Student: The target is the bacterial YlxR family protein.
Target sequence: MTEQGTHTKRQRTCISCGVTTDKATLMRIVRTPKGTPEFDAGGRAAGRGAYVCSSECFAAAMKKKKLDRALKTTLDSDDYERIAACVASYEREVRE
Starting binder: SPKEALEELKMDMIVMNLLMNASINRIVARAARSGKMSPEEVEELAETLDKMAEDFRPVRRKVIAQ

A model of the two together, with the target as the first chain:
């Protein structure tokens, strides 16, 4: 996106597919100040964030450890299960 | 190692569940937009697919709890 007045909203890049778009259309995963990886439904949680477009992009990022790299922490299977459940629920509610 | 294999299985189960639900959402949305299925038929399709996904839940949770 250019800044030539066609899009002035804050943009972010999906860590999986590399698309850069309005952050409001992306799902955010955050490492909280306590170090816990969590799904950030509101998009305003404190901490280092990573963005994905969809369940498919989240799954691909998961397989390639891109989320661990983006958040600069190691996520175990319990973390991924918890966050994936949130991603699935969020995507269903928002896209219906 | 057995420990690594278990963790890979857990990750595969998580991914499978996530992609299954994403596919269900896509299928139902396409059916609704097709103009070829009644609202009642779309609802029945959604309920059937959701039931299949719910049947997978206890199997998945048992594996991940290991």
């Amino acid at each position: 996106m250019t800044e030539q007045g066609t899009h002035t909203k804050r943009q972010r890049t999906c860590i999986s597919c590399g698309v850069t778009t309005d952050k409001a259309t992306l799902m955010r995963i955050v490492r909280t100040p306590k170090g816990t990886p969590e799904f950030d439904a509101g998009g305003r949680a404190a901490g280092r964030g990573a963005y994905v477009c969809s369940s498919e992009c989240f799954a691909a990022a998961m397989k390639k450890k891109k989320l661990d790299r983006a958040l600069k922490t190691t996520l175990d299977s319990d973390d991924y299960e918890r966050i994936a459940a949130c991603v699935a629920s969020y995507e269903r509610e928002v896209r219906e | 190692s057995p420990k690594e294999a278990l963790e890979e299985l857990k990750m595969d189960m998580i991914v499978m569940n996530l992609l299954m639900n994403a596919s269900i959402n896509r299928i139902v949305a396409r059916a609704a937009r097709s103009g070829k299925m009644s609202p009642e038929e779309v609802e029945e399709l959604a309920e059937t697919l959701d039931k299949m996904a719910e049947d997978f839940r206890p199997v998945r949770r048992k594996v991940i709890a290991q």
Everything said here about structure and binding is inferred by computation, not observed.

Student: Trial 1 makes E7Q/M11V/R26L/D50G. On the binder's helix 1, E7 hydrogen-bonds to the target's S77, M11 packs against the target's M62, S77 and Y80, and R26 forms a salt bridge with its E56. On helix 2, D50 pairs with its R92. Is this variant predicted to gain or lose affinity relative to the starting design?

Tutor: It is predicted to lose a great deal, so the starting design remains the incumbent. The model finds no placement it trusts, so no new contacts can be read. R26L and D50G each remove a charge that had an opposite partner, which probably hurts, but the four replacements can't be separated.

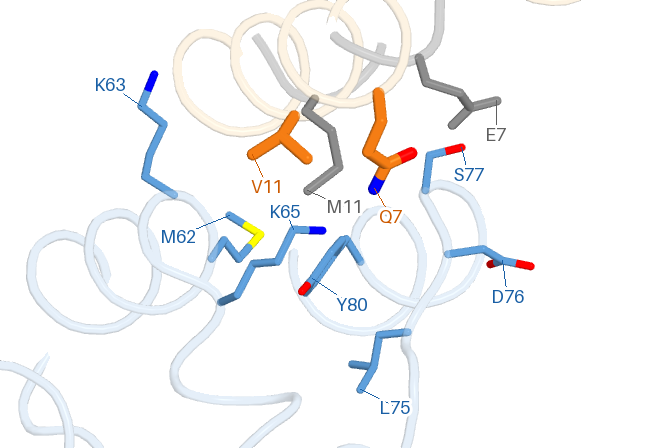
Binder replacements E7Q and M11V near target residues M62, S77 and Y80, with old side chains gray, new ones orange and the target's residues blue. Throughout, dashed lines are the polar contacts of just the one model drawn; only those that persist from model to model count as bonds in the text.

Student: Trial 2 is V15A/L19M/R26T/D50S. V15 packs on the target's A59, M62 and K63, and L19 on its E56 and A59; R26 and D50 hold the salt bridges just described. Does this variant still hold onto the target as well as before?

Tutor: No, it is predicted to hold on less well, and the incumbent stays. A15 only grazes its old neighbours, M19 keeps E56 but not A59, and T26 and S50 touch nothing steadily. The binder's D12 gains a salt bridge with the target's K63, which evidently doesn't compensate. The likely cause is lost nonpolar bulk and lost charge pairing, in unknown proportion.

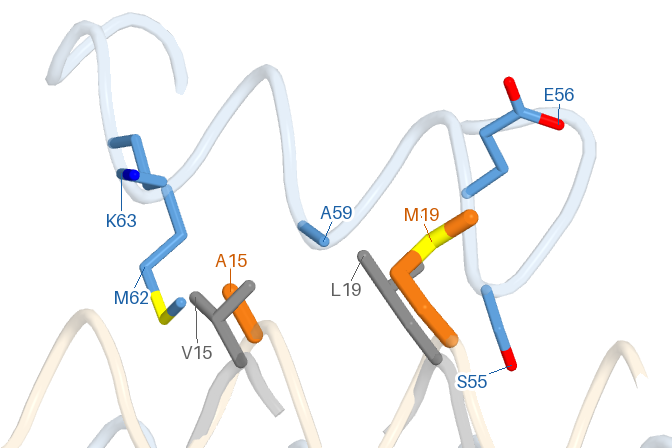
Binder replacements V15A and L19M beside target residues E56, A59, M62 and K63.

Student: Trial 3 is V15I/N25D/D50Y/P58S. V15 and D50 have the contacts already given, N25 lies near the target's R92 with little contact, and P58 on helix 2 touches nothing. Does it bind the target less well than the incumbent?

Tutor: No, about as well, by prediction, so nothing is carried forward. I15 still packs on M62 and K63, D25 forms a salt bridge with R92, and Y50 swaps its salt bridge to R92 for packing and a hydrogen bond. Against that, the binder's L18 loses its contact with the target's V87. Gains and losses may simply offset.

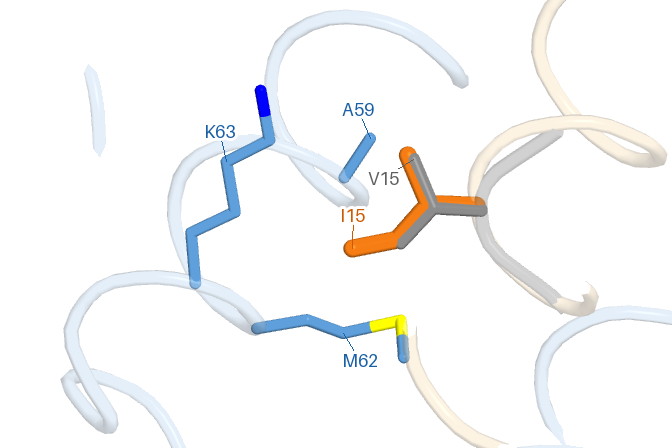
Binder replacement V15I beside target residues A59, M62 and K63.

Student: Trial 4 is N17Y/A22R/K51R/R60L. N17 and K51 touch nothing, A22 brushes the target's S55, E56 and E91, and R60 on helix 2 has a salt bridge with its E81. Is it an upgrade?

Tutor: Yes, a large one by prediction, and all four replacements enter the new incumbent. Y17 packs on the target's A88, R22 forms a salt bridge with its E91, and L60 packs on E81 in place of the old charge pair. R51 still touches nothing. An aromatic ring on an alanine surface and a positive charge beside an acid are both sensible chemistry, though no single replacement can claim the gain.

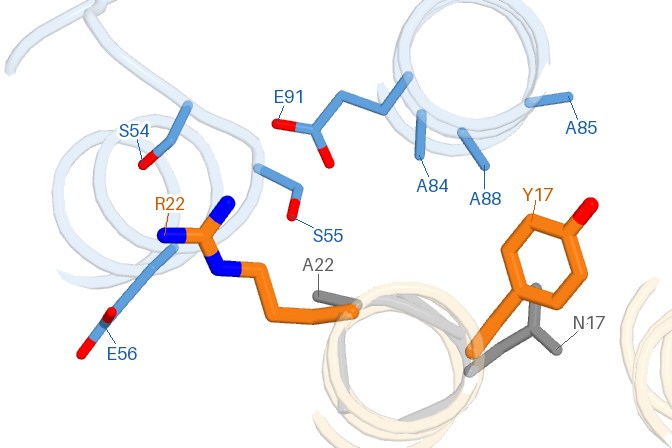
Binder replacements N17Y and A22R among target residues S55, E56, A85, A88 and E91.

Student: Trial 5 is K10N/R22E/I24D/R61H. K10 packs on the target's S77, R22 has its salt bridge with E91, I24 lies close to R95 with little contact, and R61 packs on E81. How is the predicted favourability of binding affected?

Tutor: It goes down sharply, and the incumbent stays. The model can't settle on a way for this variant to dock. One plausible contributor is E22, which would put a negative charge where the target offers the acids E56 and E91.

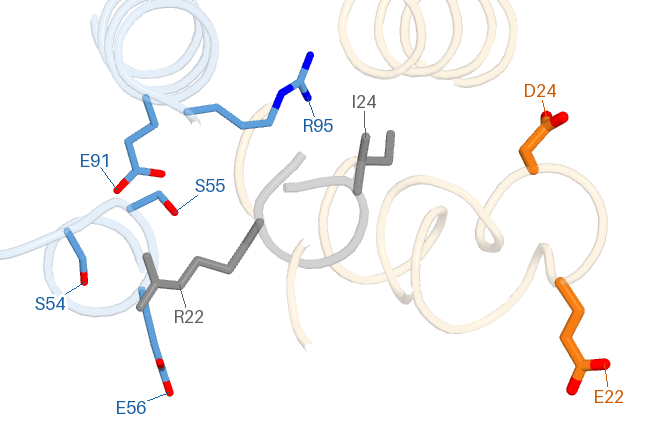
Binder replacements R22E and I24D, laid onto the earlier design's pose, near target residues E56, E91 and R95.

Student: Trial 6 is E7D/K10E/R33Y/I64V. E7 now touches S77 only lightly, K10 packs on S77, R33 is at the edge of the target's E96, and I64 on helix 2 packs on S77, D78 and E81. Does this variant gain or lose predicted affinity?

Tutor: It loses heavily, and the incumbent stays. Again there is no docked arrangement to rely on. K10E would bring a negative charge towards the target's acidic D78 and E81, a likely penalty, but the other three changes may matter too.

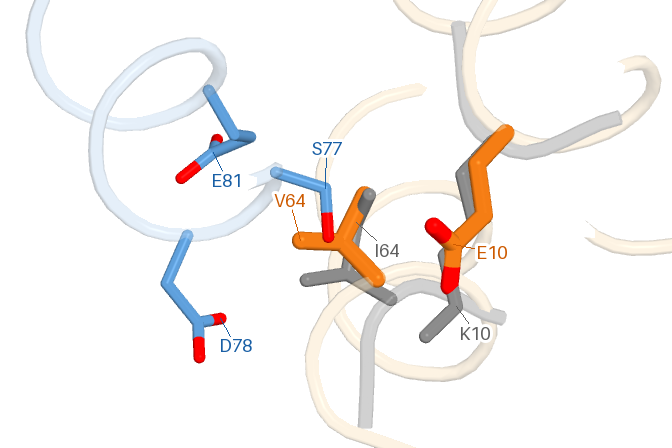
Binder replacements K10E and I64V, laid onto the earlier design's pose, near target residues S77, D78 and E81.

Student: Trial 7 is Y17F/R33Y/L60Q/I64L. Y17 packs on A88, L60 on E81, and I64 on S77, D78 and E81, while R33 has only its faint contact with E96. Does it still hold the target as well?

Tutor: No, less well by prediction, so the incumbent stays. F17 keeps A88, which makes the lost hydroxyl a weaker suspect. Q60 hardly meets E81, L64 keeps E81 but drops S77 and D78, and Y33 touches nothing steadily. Poorer packing from helix 2 is the likely reason.

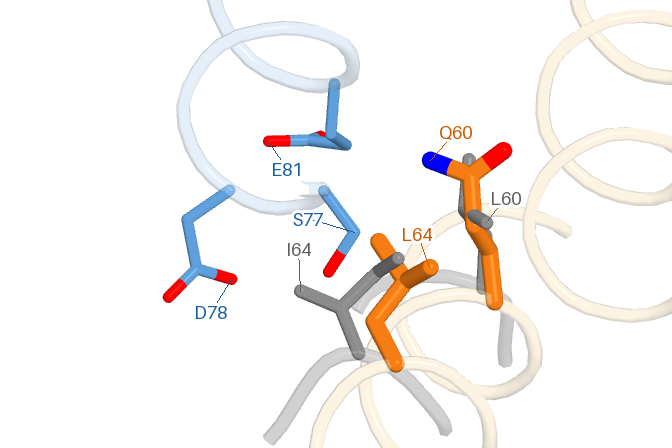
Binder replacements L60Q and I64L near target residues S77, D78 and E81.

Student: Trial 8 is V15E/R33E. V15 packs on the target's K63, and R33 is still at the edge of E96. Does it bind less well than the incumbent?

Tutor: Yes, far less well by prediction, and the incumbent stays. Yet E15 does form a salt bridge with K63. E33 has no steady contact, and the binder's M11 loses the target's Y80. The contacts don't fully explain so large a drop; perhaps one charge pair doesn't repay losing a nonpolar side chain at 15.

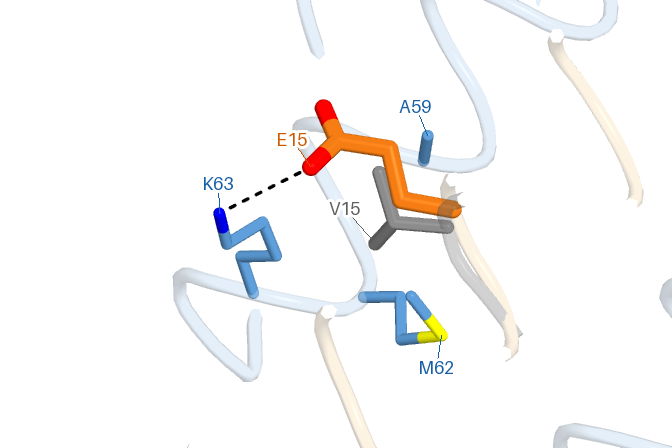
Binder replacement V15E beside target residues A59, M62 and K63.

Student: Trial 9 is V28A/I64L. V28 on helix 1 packs on the target's R95, and I64 on S77, D78 and E81. Is it an upgrade?

Tutor: No, a marked downgrade by prediction, and the incumbent stays. A28 is too small to keep R95, and L64 again holds only E81. Both changes cost packing, and their shares can't be told apart.

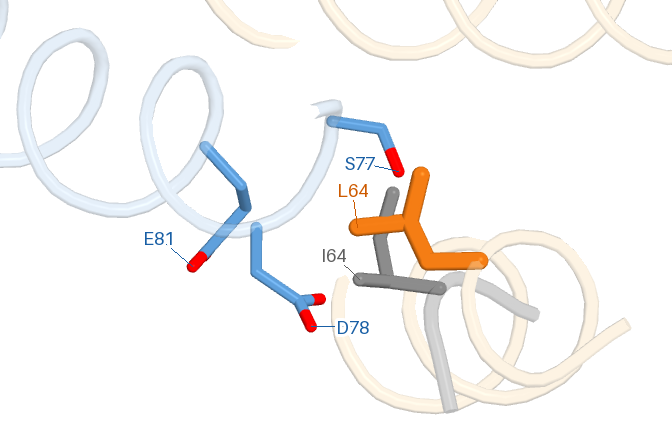
Binder replacement I64L near target residues S77, D78 and E81.

Student: Trial 10 is E43R/D50Y. E43 on helix 2 touches nothing; D50 packs on R92 and has salt bridges with both R92 and R95. What happens to the predicted favourability?

Tutor: It goes up, and both replacements join the incumbent. Y50 packs on R92 without any salt bridge, R43 touches nothing, and the binder's N25 and V28 each lose a contact with R95. The contact list alone wouldn't foretell a gain. An aromatic ring can rest well against an arginine, which may help, but E43R came along with it.

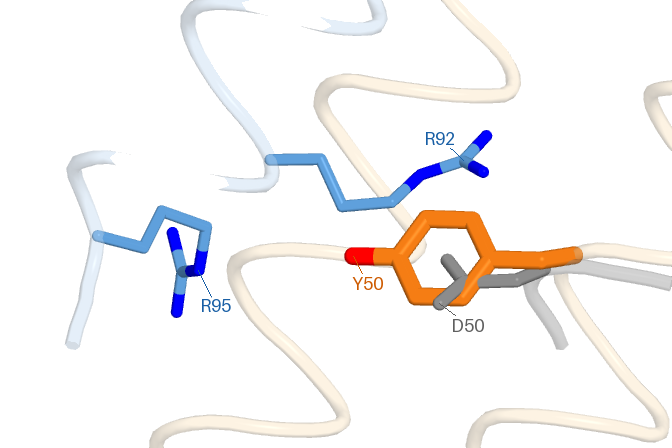
Binder replacement D50Y near target residues R92 and R95.

Student: Trial 11 is R22Q/Y50F/L60I/R61L. R22 now has a salt bridge with E56, Y50 packs on R92, L60 packs on E81, and R61 has a salt bridge with E81. Gain or loss?

Tutor: Neither to speak of, by prediction, so the incumbent stays. Q22 hydrogen-bonds to the target's S55, F50 still packs on R92, I60 only skims E81, and L61 packs on it. Ring packing at 50 seems not to need the hydroxyl.

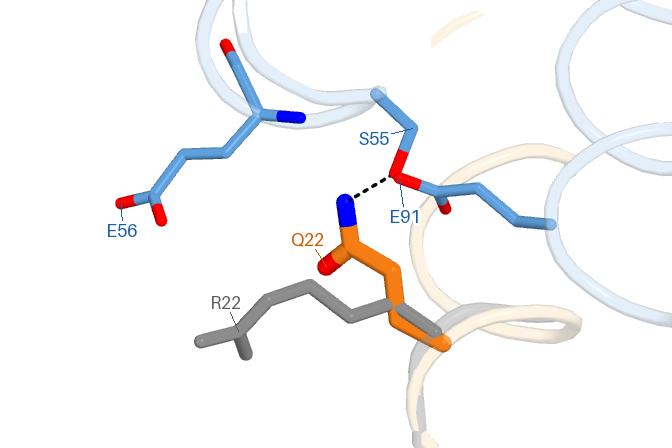
Binder replacement R22Q near target residues S55, E56 and E91.

Student: Trial 12 is L18M/N25Q/A29T/R57L. L18 packs on F58, A59, A84 and V87 of the target, N25 packs on R95, A29 is only near E96, and R57 on helix 2 has a salt bridge with E81. Does it hold on as well?

Tutor: No, far less well by prediction, and the incumbent stays. M18 trades A59 for S55, Q25 and L57 make only faint contacts, and T29 makes none. E7 and K10 gain contacts with S77 and D78, but Y17, N21 and L60 each lose one. Losing the R57 charge pair is a reasonable suspect, not a proven one.

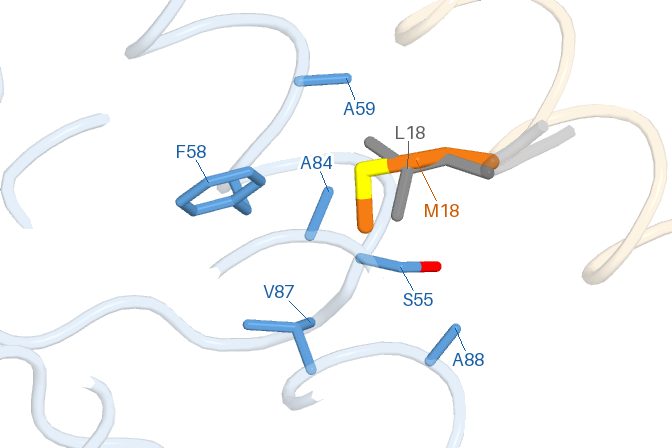
Binder replacement L18M among target residues S55, F58, A59, A84 and V87.

Student: Trial 13 is E7L/R57L. E7 hydrogen-bonds to S77, and R57 has its salt bridge with E81. Does it bind less well?

Tutor: Yes, less well by prediction, and the incumbent stays. L7 finds no steady contact and L57 barely reaches E81, though the binder's R61 now packs there. Both changes give up a polar partner that leucine cannot satisfy.

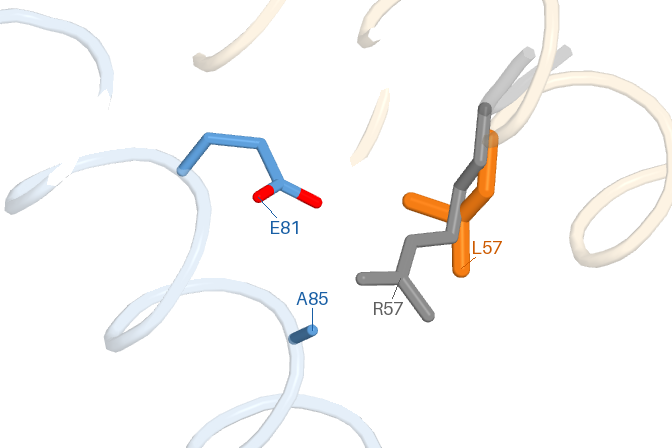
Binder replacement R57L near target residues E81 and A85.

Student: Trial 14 is M11Q/D12N/S23I/E41Q. M11 packs on M62 and S77; the other three touch nothing. Is it an upgrade?

Tutor: Yes, a plain one by prediction, and all four replacements are carried forward. Q11 keeps M62 but drops S77, and the other three still touch nothing. R22 adds a hydrogen bond to S55, though it also lies near the like-charged R95. These contacts don't account for the gain.

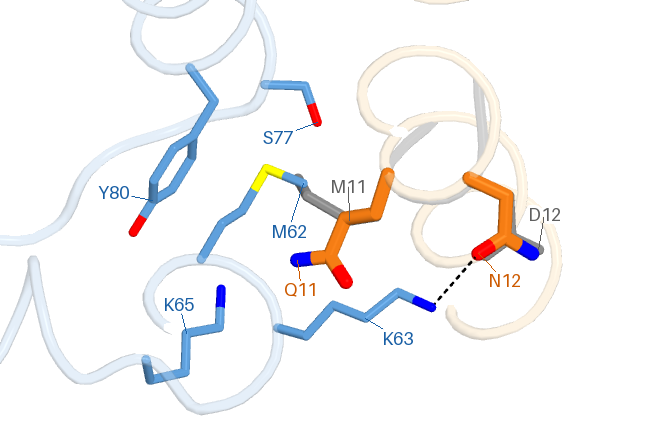
Binder replacements M11Q and D12N near target residues M62, K63, S77 and Y80.

Student: Trial 15 is K10M/Y17Q/N21Q/L60N. K10 packs on S77, Y17 on A85 and A88, N21 on A88, and L60 on E81. Which way does the predicted favourability go?

Tutor: Far down, and the incumbent stays. M10 and Q21 keep their contacts, but Q17 and N60 lose theirs, and I64 lets go of S77, D78 and E81. Losing the aromatic ring at 17 and the nonpolar side chain at 60 probably matters most.

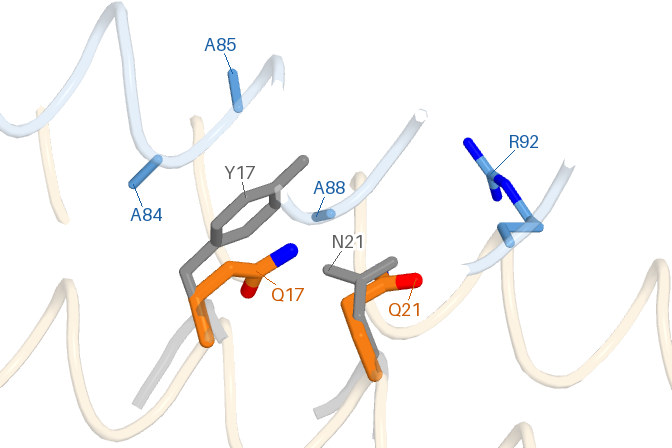
Binder replacements Y17Q and N21Q near target residues A84, A85, A88 and R92.

Student: Trial 16 is Q11V/N12D/N25R/I64K. Q11 packs on M62, N12 touches nothing, N25 packs on R95, and I64 on S77, D78 and E81. Gain or loss?

Tutor: A loss by prediction, and the incumbent stays. V11 keeps M62, and R25 keeps R95 and adds a salt bridge with E96. But K64 has no steady contact, and R22 loses its links to S55 and E91. The new salt bridge apparently doesn't cover those losses.

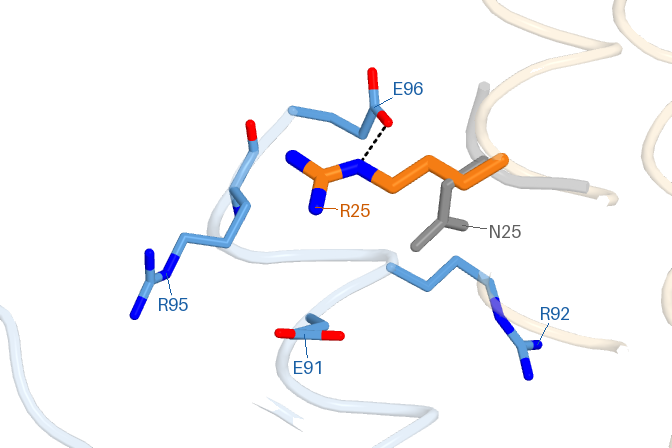
Binder replacement N25R near target residues E91, R92, R95 and E96.

Student: Which design finishes best?

Tutor: The variant from trial 14, predicted to bind far better than the starting design.
Final binder: SPKEALEELKQNMIVMYLLMNRIINRIVARAARSGKMSPEQVRELAETLYRMAEDFRPVLRKVIAQ

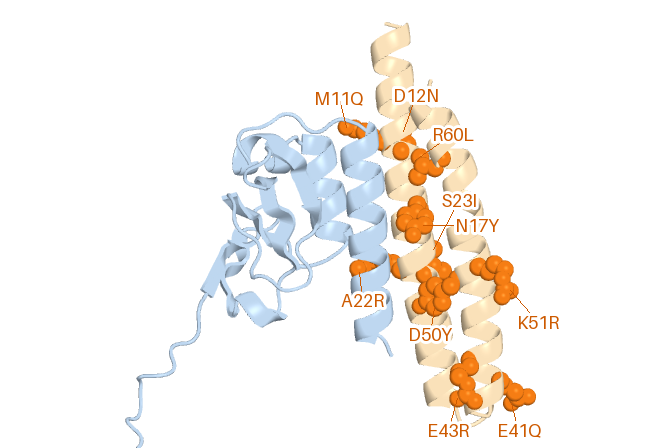
The whole final complex, with the target pale blue, the binder pale orange and the side chains that differ from the start shown as orange spheres.

Student: So what does this target want from a binder?

Tutor: The predictions favor nonpolar side chains on helix 1 facing the target's own nonpolar patch: leucine at 18, valine or isoleucine at 15, and an aromatic at 17 against A85 and A88. Position 22 suits arginine near E56 and E91; glutamine appears tolerable, while glutamate sits in a variant that fails badly. On helix 2, they favor isoleucine at 64, since valine, leucine and lysine there all appear in losing variants, along with leucine at 60, arginine at 57 facing E81, and an aromatic ring at 50 against R92. Glutamate at 7 also looks worth keeping for S77.

What to avoid is shrinking or charging position 15, putting acids near the target's acidic residues, and trading a broad nonpolar contact for one new salt bridge. Since every trial combined replacements, these remain leanings about positions, not isolated effects.